# Side-chain swaps in an antibody Fv against a HigB family toxin

The target is a HigB family toxin from a Pasteurellaceae type II toxin-antitoxin system. The site spans helices and neighbouring loops and strands.

Target sequence: MIILGKNKLYAYVKKHPNAKSSIEDWIAIMETVQFKKPQDIKDCFRSVDFLAKNHCIFNISGNNHRLFVKVVYVAGNMIVRWIGTHSEYDKVDFNKLIDKGESNETIN

Starting Fv: VH: EVQLVESGGGLVQPGGSLRLSCAASGFSLSDDWTHWVRQAPGKGLEWVARIKPSDGDTRYADSVKGRFTISADTSKNTAYLQMNSLRAEDTAVYYCARPDPNIDFRSSDFDYWGQGTLVTVSS VL: DIQMTQSPSSLSASVGDRVTITCRASQDFGEYSPRSLAWYQQKPGKAPKLLIYWARLLKSGVPSRFSGSGSGTDFTLTISSLQPEDFATYYCQQERDDLWTFGQGTKVEIK

All structures and binding effects here are computed predictions, not measurements. Numbering is sequential along each chain. Binder residues are marked heavy or light, and unmarked residues belong to the target.

Initially, heavy CDR-H3 lies along C44, F45 and R46, while light CDR-L2 covers I29, T32 and V33. Each variant is built on and compared with the best design so far, called the reference.

## Variant 1

Light Y53R replaces a framework tyrosine that hydrogen-bonds to D25. The swap is worth a look because it greatly improves predicted binding, and it enters the reference. The arginine finds no steady partner, and some packing on S61 and F35 disappears, so the contacts do not explain the gain.

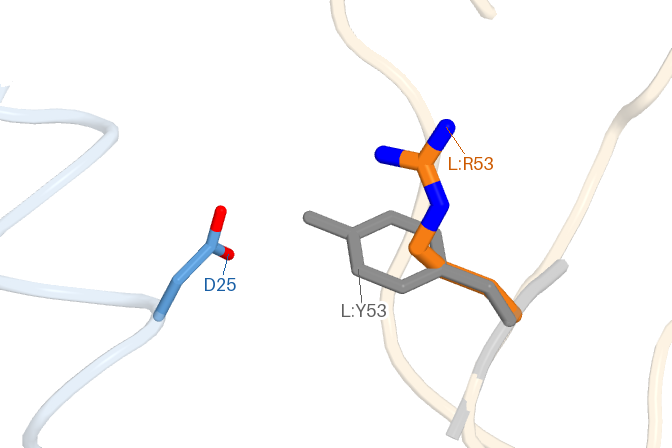
Light Y53R near target D25, with the old side chain gray, the new one orange and target residues blue. These views use one predicted model apiece and draw its polar contacts as dashes; a bond that most other predictions lack is treated as absent in the text.

## Variant 2

Heavy I103V/D104Y/R106N alters CDR-H3, where the old residues hydrogen-bond to R46, the S61/G62 backbone and the K42/F45 backbone, respectively. Following these swaps, the target is predicted to be bound about as well as by the reference, which stays. The tyrosine reaches the S22/W26 backbone and the asparagine that of D43, perhaps offsetting the lost bonds.

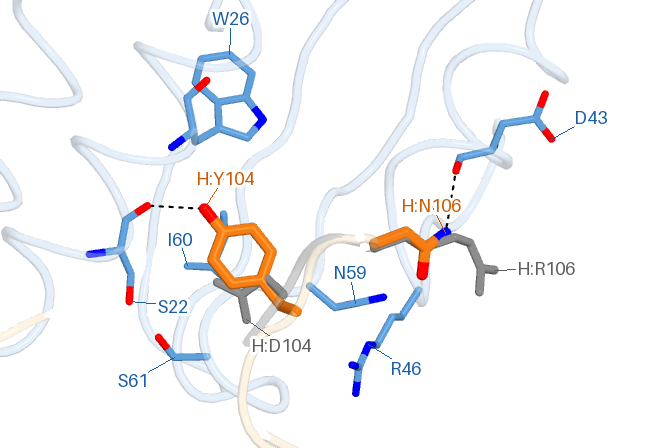
Heavy D104Y/R106N with target S22, W26, D43 and R46.

## Variant 3

In CDR-H3, heavy P101D/I103D/F105W replaces a proline grazing R46, an isoleucine whose backbone bonds to R46, and a phenylalanine against D25, I29 and F45. When these swaps are applied, modelled binding weakens sharply. No reliable pose emerges, leaving the cause unresolved.

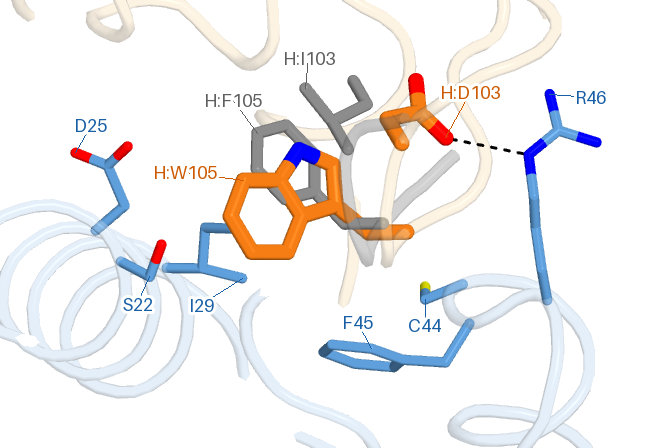
Heavy I103D/F105W with target D25, I29, F45 and R46.

## Variant 4

Heavy D32Q/P101W and light Y32K replace a CDR-H1 aspartate salt-bridged to R46, the proline grazing R46, and a CDR-L1 tyrosine touching V33. Predicted affinity decreases relative to the reference. Neither glutamine nor lysine holds a contact, and tryptophan only skims R46. The lost salt bridge is a plausible cause, though it is not isolated.

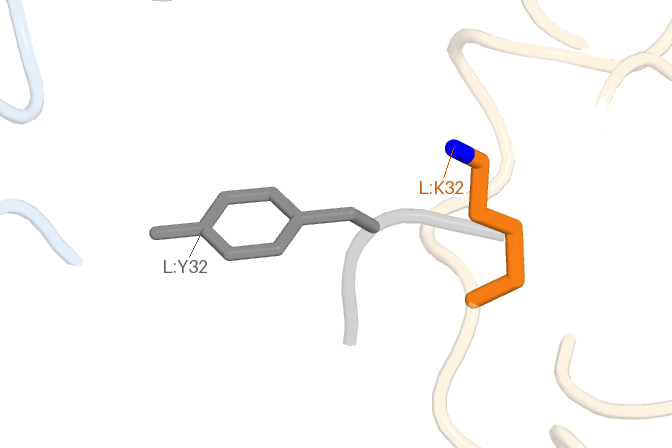
Light Y32K, with the old binder overlaid on the new pose and no target residue near enough to draw.

## Variant 5

Heavy D104K reverses the charge of a CDR-H3 residue that touches I60 and bonds to the backbone of R46, S61 and G62. This swap merits attention because it severely impairs predicted binding. The complex has no dependable pose. Lysine cannot accept hydrogen bonds as a carboxylate does, and R46 may repel it.

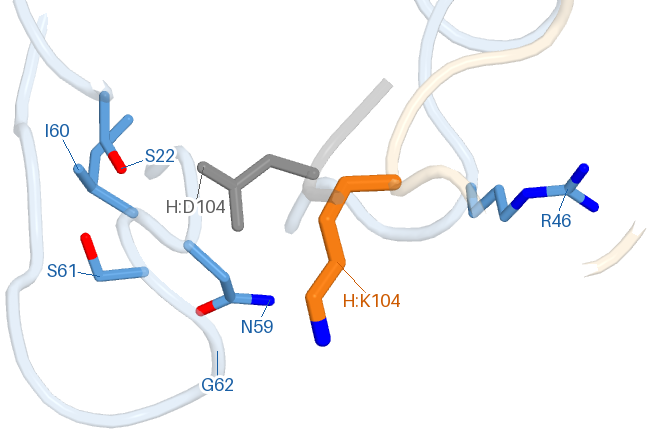
Heavy D104K with target R46, I60, S61 and G62.

## Variant 6

Heavy F105L shrinks the side chain against D25, I29 and F45, while light E31Y/L57V changes a CDR-L1 glutamate brushing Q34 and K36 and a CDR-L2 leucine on A28 and I29. Following these swaps, the target is expected to be bound far less well. The pose shifts, heavy L105 misses D25, and two backbone bonds to R46 vanish. Heavy D100 also approaches D25, possibly adding repulsion.

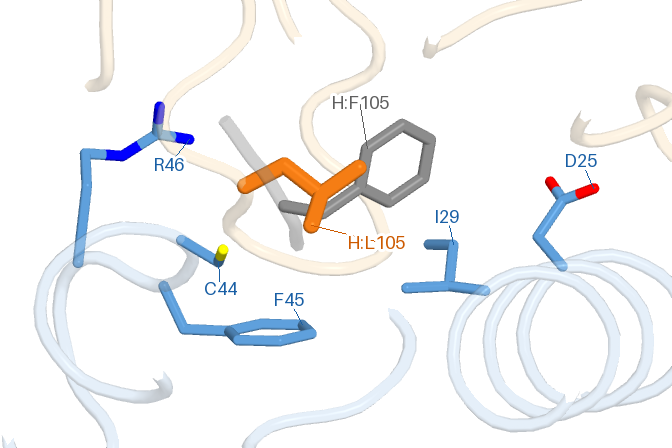
Heavy F105L with target D25, I29 and F45.

## Variant 7

Heavy P99Q/D104Y/R106N changes a CDR-H3 proline at the edge of R46 and the side chains bonded to the S61/G62 and K42/F45 backbone. With these applied, predicted binding weakens greatly, and no trustworthy pose is found. Variant 2 tolerates the latter two swaps alongside heavy I103V, so the proline may help shape the loop.

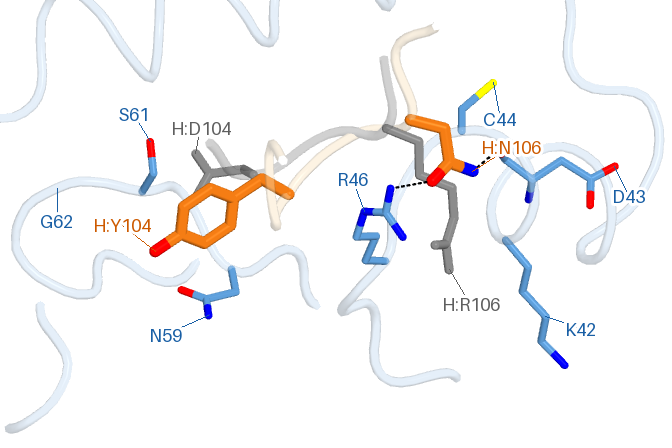
Heavy D104Y/R106N with target K42, R46, S61 and G62.

## Variant 8

Heavy F105Y/R106Y changes the ring against D25, I29 and F45 and the arginine bonded to the K42/F45 backbone. Light R35A truncates a CDR-L1 arginine that touches C44 and bonds to the D43 backbone. Computed affinity falls below that of the reference. Heavy Y105 gains a hydrogen bond to D25 and heavy Y106 lies along D43 through R46, but light A35 makes no lasting contact, a loss that may outweigh them.

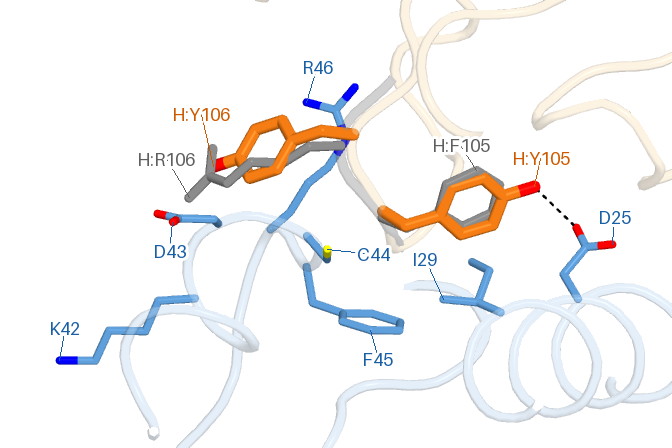
Heavy F105Y/R106Y with target D25, I29 and K42 through R46.

## Variant 9

Heavy F105Y/R106Y returns with light Y32K, which removes the tyrosine touching V33. The combination is worth a look because it improves predicted binding, and it becomes the reference. The new tyrosines again bond to D25 and cover D43 through R46, while the lysine has no steady partner. Comparison with variant 8 suggests that keeping light R35 matters, although light Y32K may also contribute.

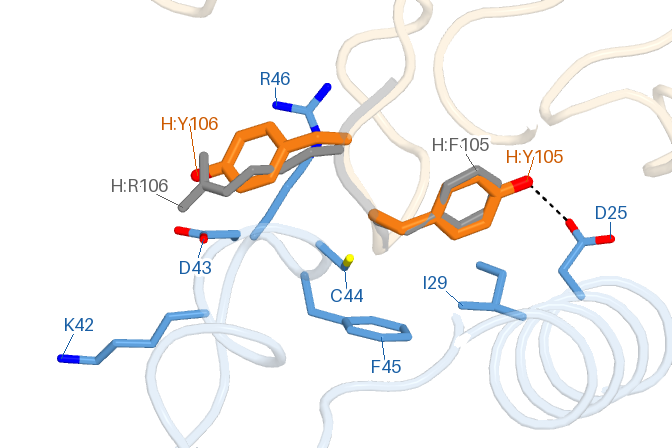
Heavy F105Y/R106Y beside target D25, I29 and K42 through R46.

## Variant 10

Heavy Y106N removes the ring covering D43 through R46. In CDR-L2, light L57H/S60P replaces the leucine on D25, A28 and I29 and a serine brushing S21. Following these swaps, the target is predicted to be bound much more weakly. Asparagine and histidine form hydrogen bonds but pack less, and three CDR-H3 backbone bonds to R46 disappear. Polar contacts seem insufficient compensation here.

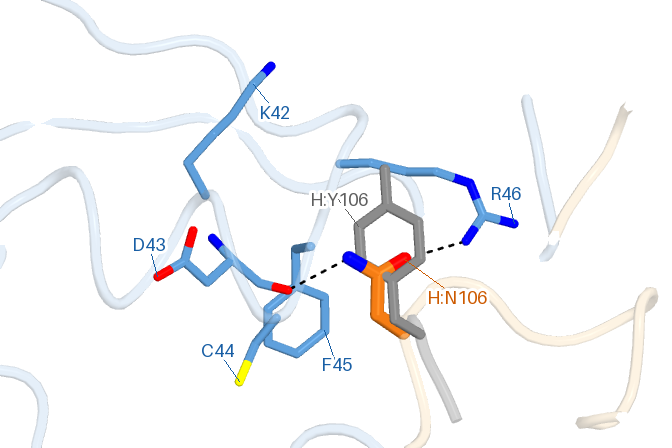
Heavy Y106N with target K42 through R46.

## Variant 11

Heavy D104S/Y106N and light P34R replace the aspartate bonded to S61 and G62, the ring along D43 through R46, and a CDR-L1 proline on T32. When they are applied, binding is expected to weaken sharply. The serine bonds to the N59 backbone, the asparagine to K42, D43 and R46, and the arginine to the T32 backbone. However, the pose moves and CDR-H3 loses backbone bonds to R46, a likely cost.

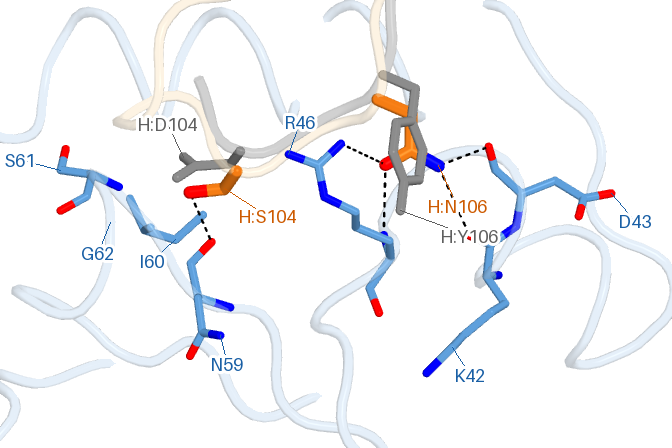
Heavy D104S/Y106N with target K42, D43, R46, N59 and S61.

## Variant 12

Heavy D32P/Y106D and light L57F replace the salt-bridge partner of R46, the ring along D43 through R46, and the leucine on D25, A28 and I29. Predicted affinity drops steeply against the reference. Without a credible pose the cause is uncertain, though a carboxylate near D43 could be repelled.

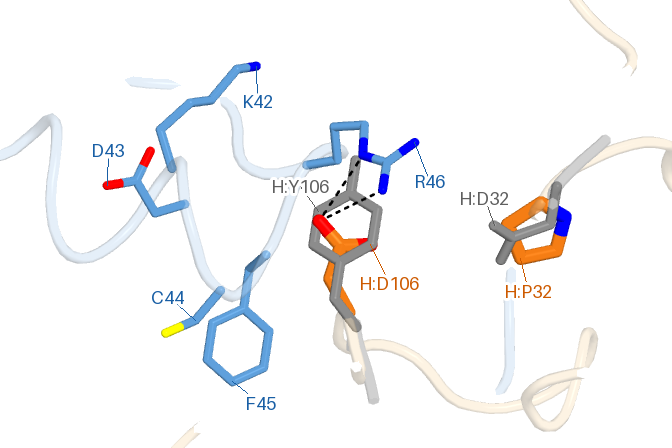
Heavy D32P/Y106D with target K42 through R46.

## Variant 13

Heavy W33S/I103K changes a CDR-H1 tryptophan without steady contacts and the isoleucine whose backbone bonds to R46. Light E31V removes a glutamate now salt-bridged to K36. The set merits attention because it improves predicted binding, and it is carried forward. The valine nestles against V33, F35, D40 and C44, and its CDR-L1 neighbours gain contacts. Heavy K103 keeps the backbone bond despite bringing positive charge near R46. Closer CDR-L1 packing may explain the gain, but no swap is tested alone.

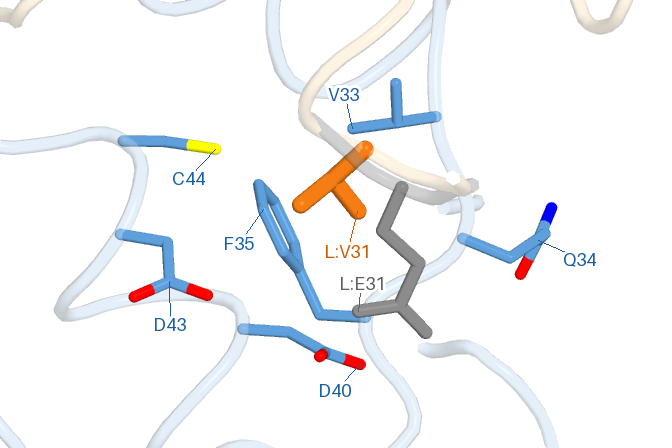
Light E31V with target V33, F35, D40 and C44, the old binder overlaid on the new pose.

## Variant 14

Light V31I/K32R/L57H changes that valine, the lysine touching D43, and the leucine on D25, A28 and I29. Following these swaps, the target is expected to be bound far worse than by the reference. Both enlarged CDR-L1 residues disengage, and histidine bonds to D25 but leaves I29, as in variant 10. Lost nonpolar packing is a likely reason.

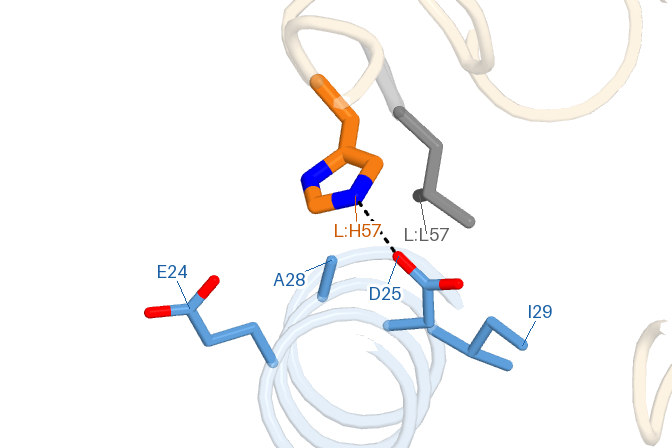
Light L57H with target E24, D25, A28 and I29.

## Variant 15

Heavy D104N/Y106I and light W54F replace the aspartate bonded to S61 and G62, the ring on C44 through R46, and a CDR-L2 tryptophan spanning I29, V33 and C44. When they are applied, modelled binding weakens greatly. Isoleucine preserves the tyrosine's contacts, but asparagine trades I60 and S61 for N59, and phenylalanine reaches only I29. Light V31 also leaves V33 and F35, so several losses may add up.

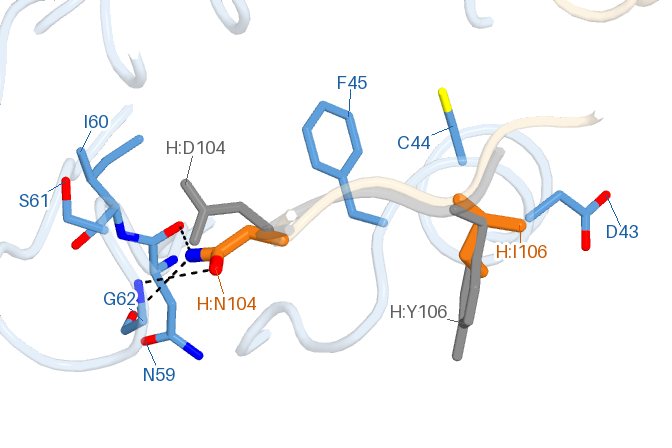
Heavy D104N/Y106I with target C44, F45, N59, S61 and G62.

## What the predictions favor

The best design is variant 13, predicted to bind far better than the start. It carries heavy W33S/I103K/F105Y/R106Y and light E31V/Y32K/Y53R.

Final Fv: VH: EVQLVESGGGLVQPGGSLRLSCAASGFSLSDDSTHWVRQAPGKGLEWVARIKPSDGDTRYADSVKGRFTISADTSKNTAYLQMNSLRAEDTAVYYCARPDPNKDYYSSDFDYWGQGTLVTVSS VL: DIQMTQSPSSLSASVGDRVTITCRASQDFGVKSPRSLAWYQQKPGKAPKLLIRWARLLKSGVPSRFSGSGSGTDFTLTISSLQPEDFATYYCQQERDDLWTFGQGTKVEIK

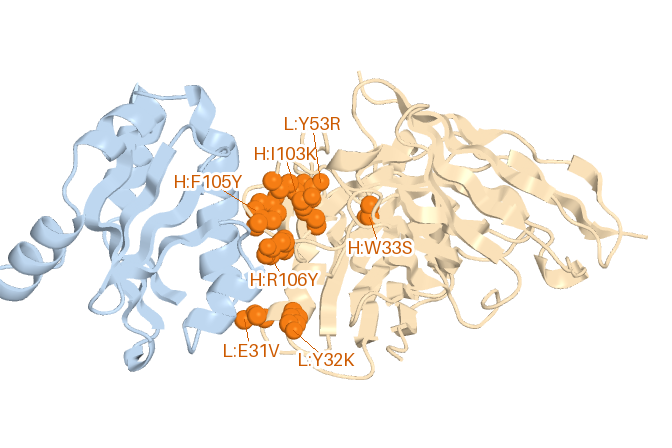
The final complex, with the target pale blue, the binder pale orange and side chains that differ from the start as orange spheres.

The predictions favor a CDR-H3 whose backbone pairs with C44 and R46. Aspartate suits heavy 104, bonding to the S61/G62 backbone, and tyrosines suit heavy 105 and 106, covering I29 and C44 through R46 while bonding to D25.

On the light chain, they favor compact nonpolar residues at 31 and 34 near V33, arginine at 35 for the D43 backbone, and tryptophan at 54 with leucine at 57 over I29. Arginine at light 53 gives the only gain traced to a single swap, despite lacking steady contact.

They disfavor lysine at heavy 104. Less certainly, since the evidence comes from combined swaps, they also disfavor replacing the CDR-H3 prolines or heavy D32, truncating light R35, and gaining side-chain hydrogen bonds at the expense of nonpolar packing or the backbone bonds to R46.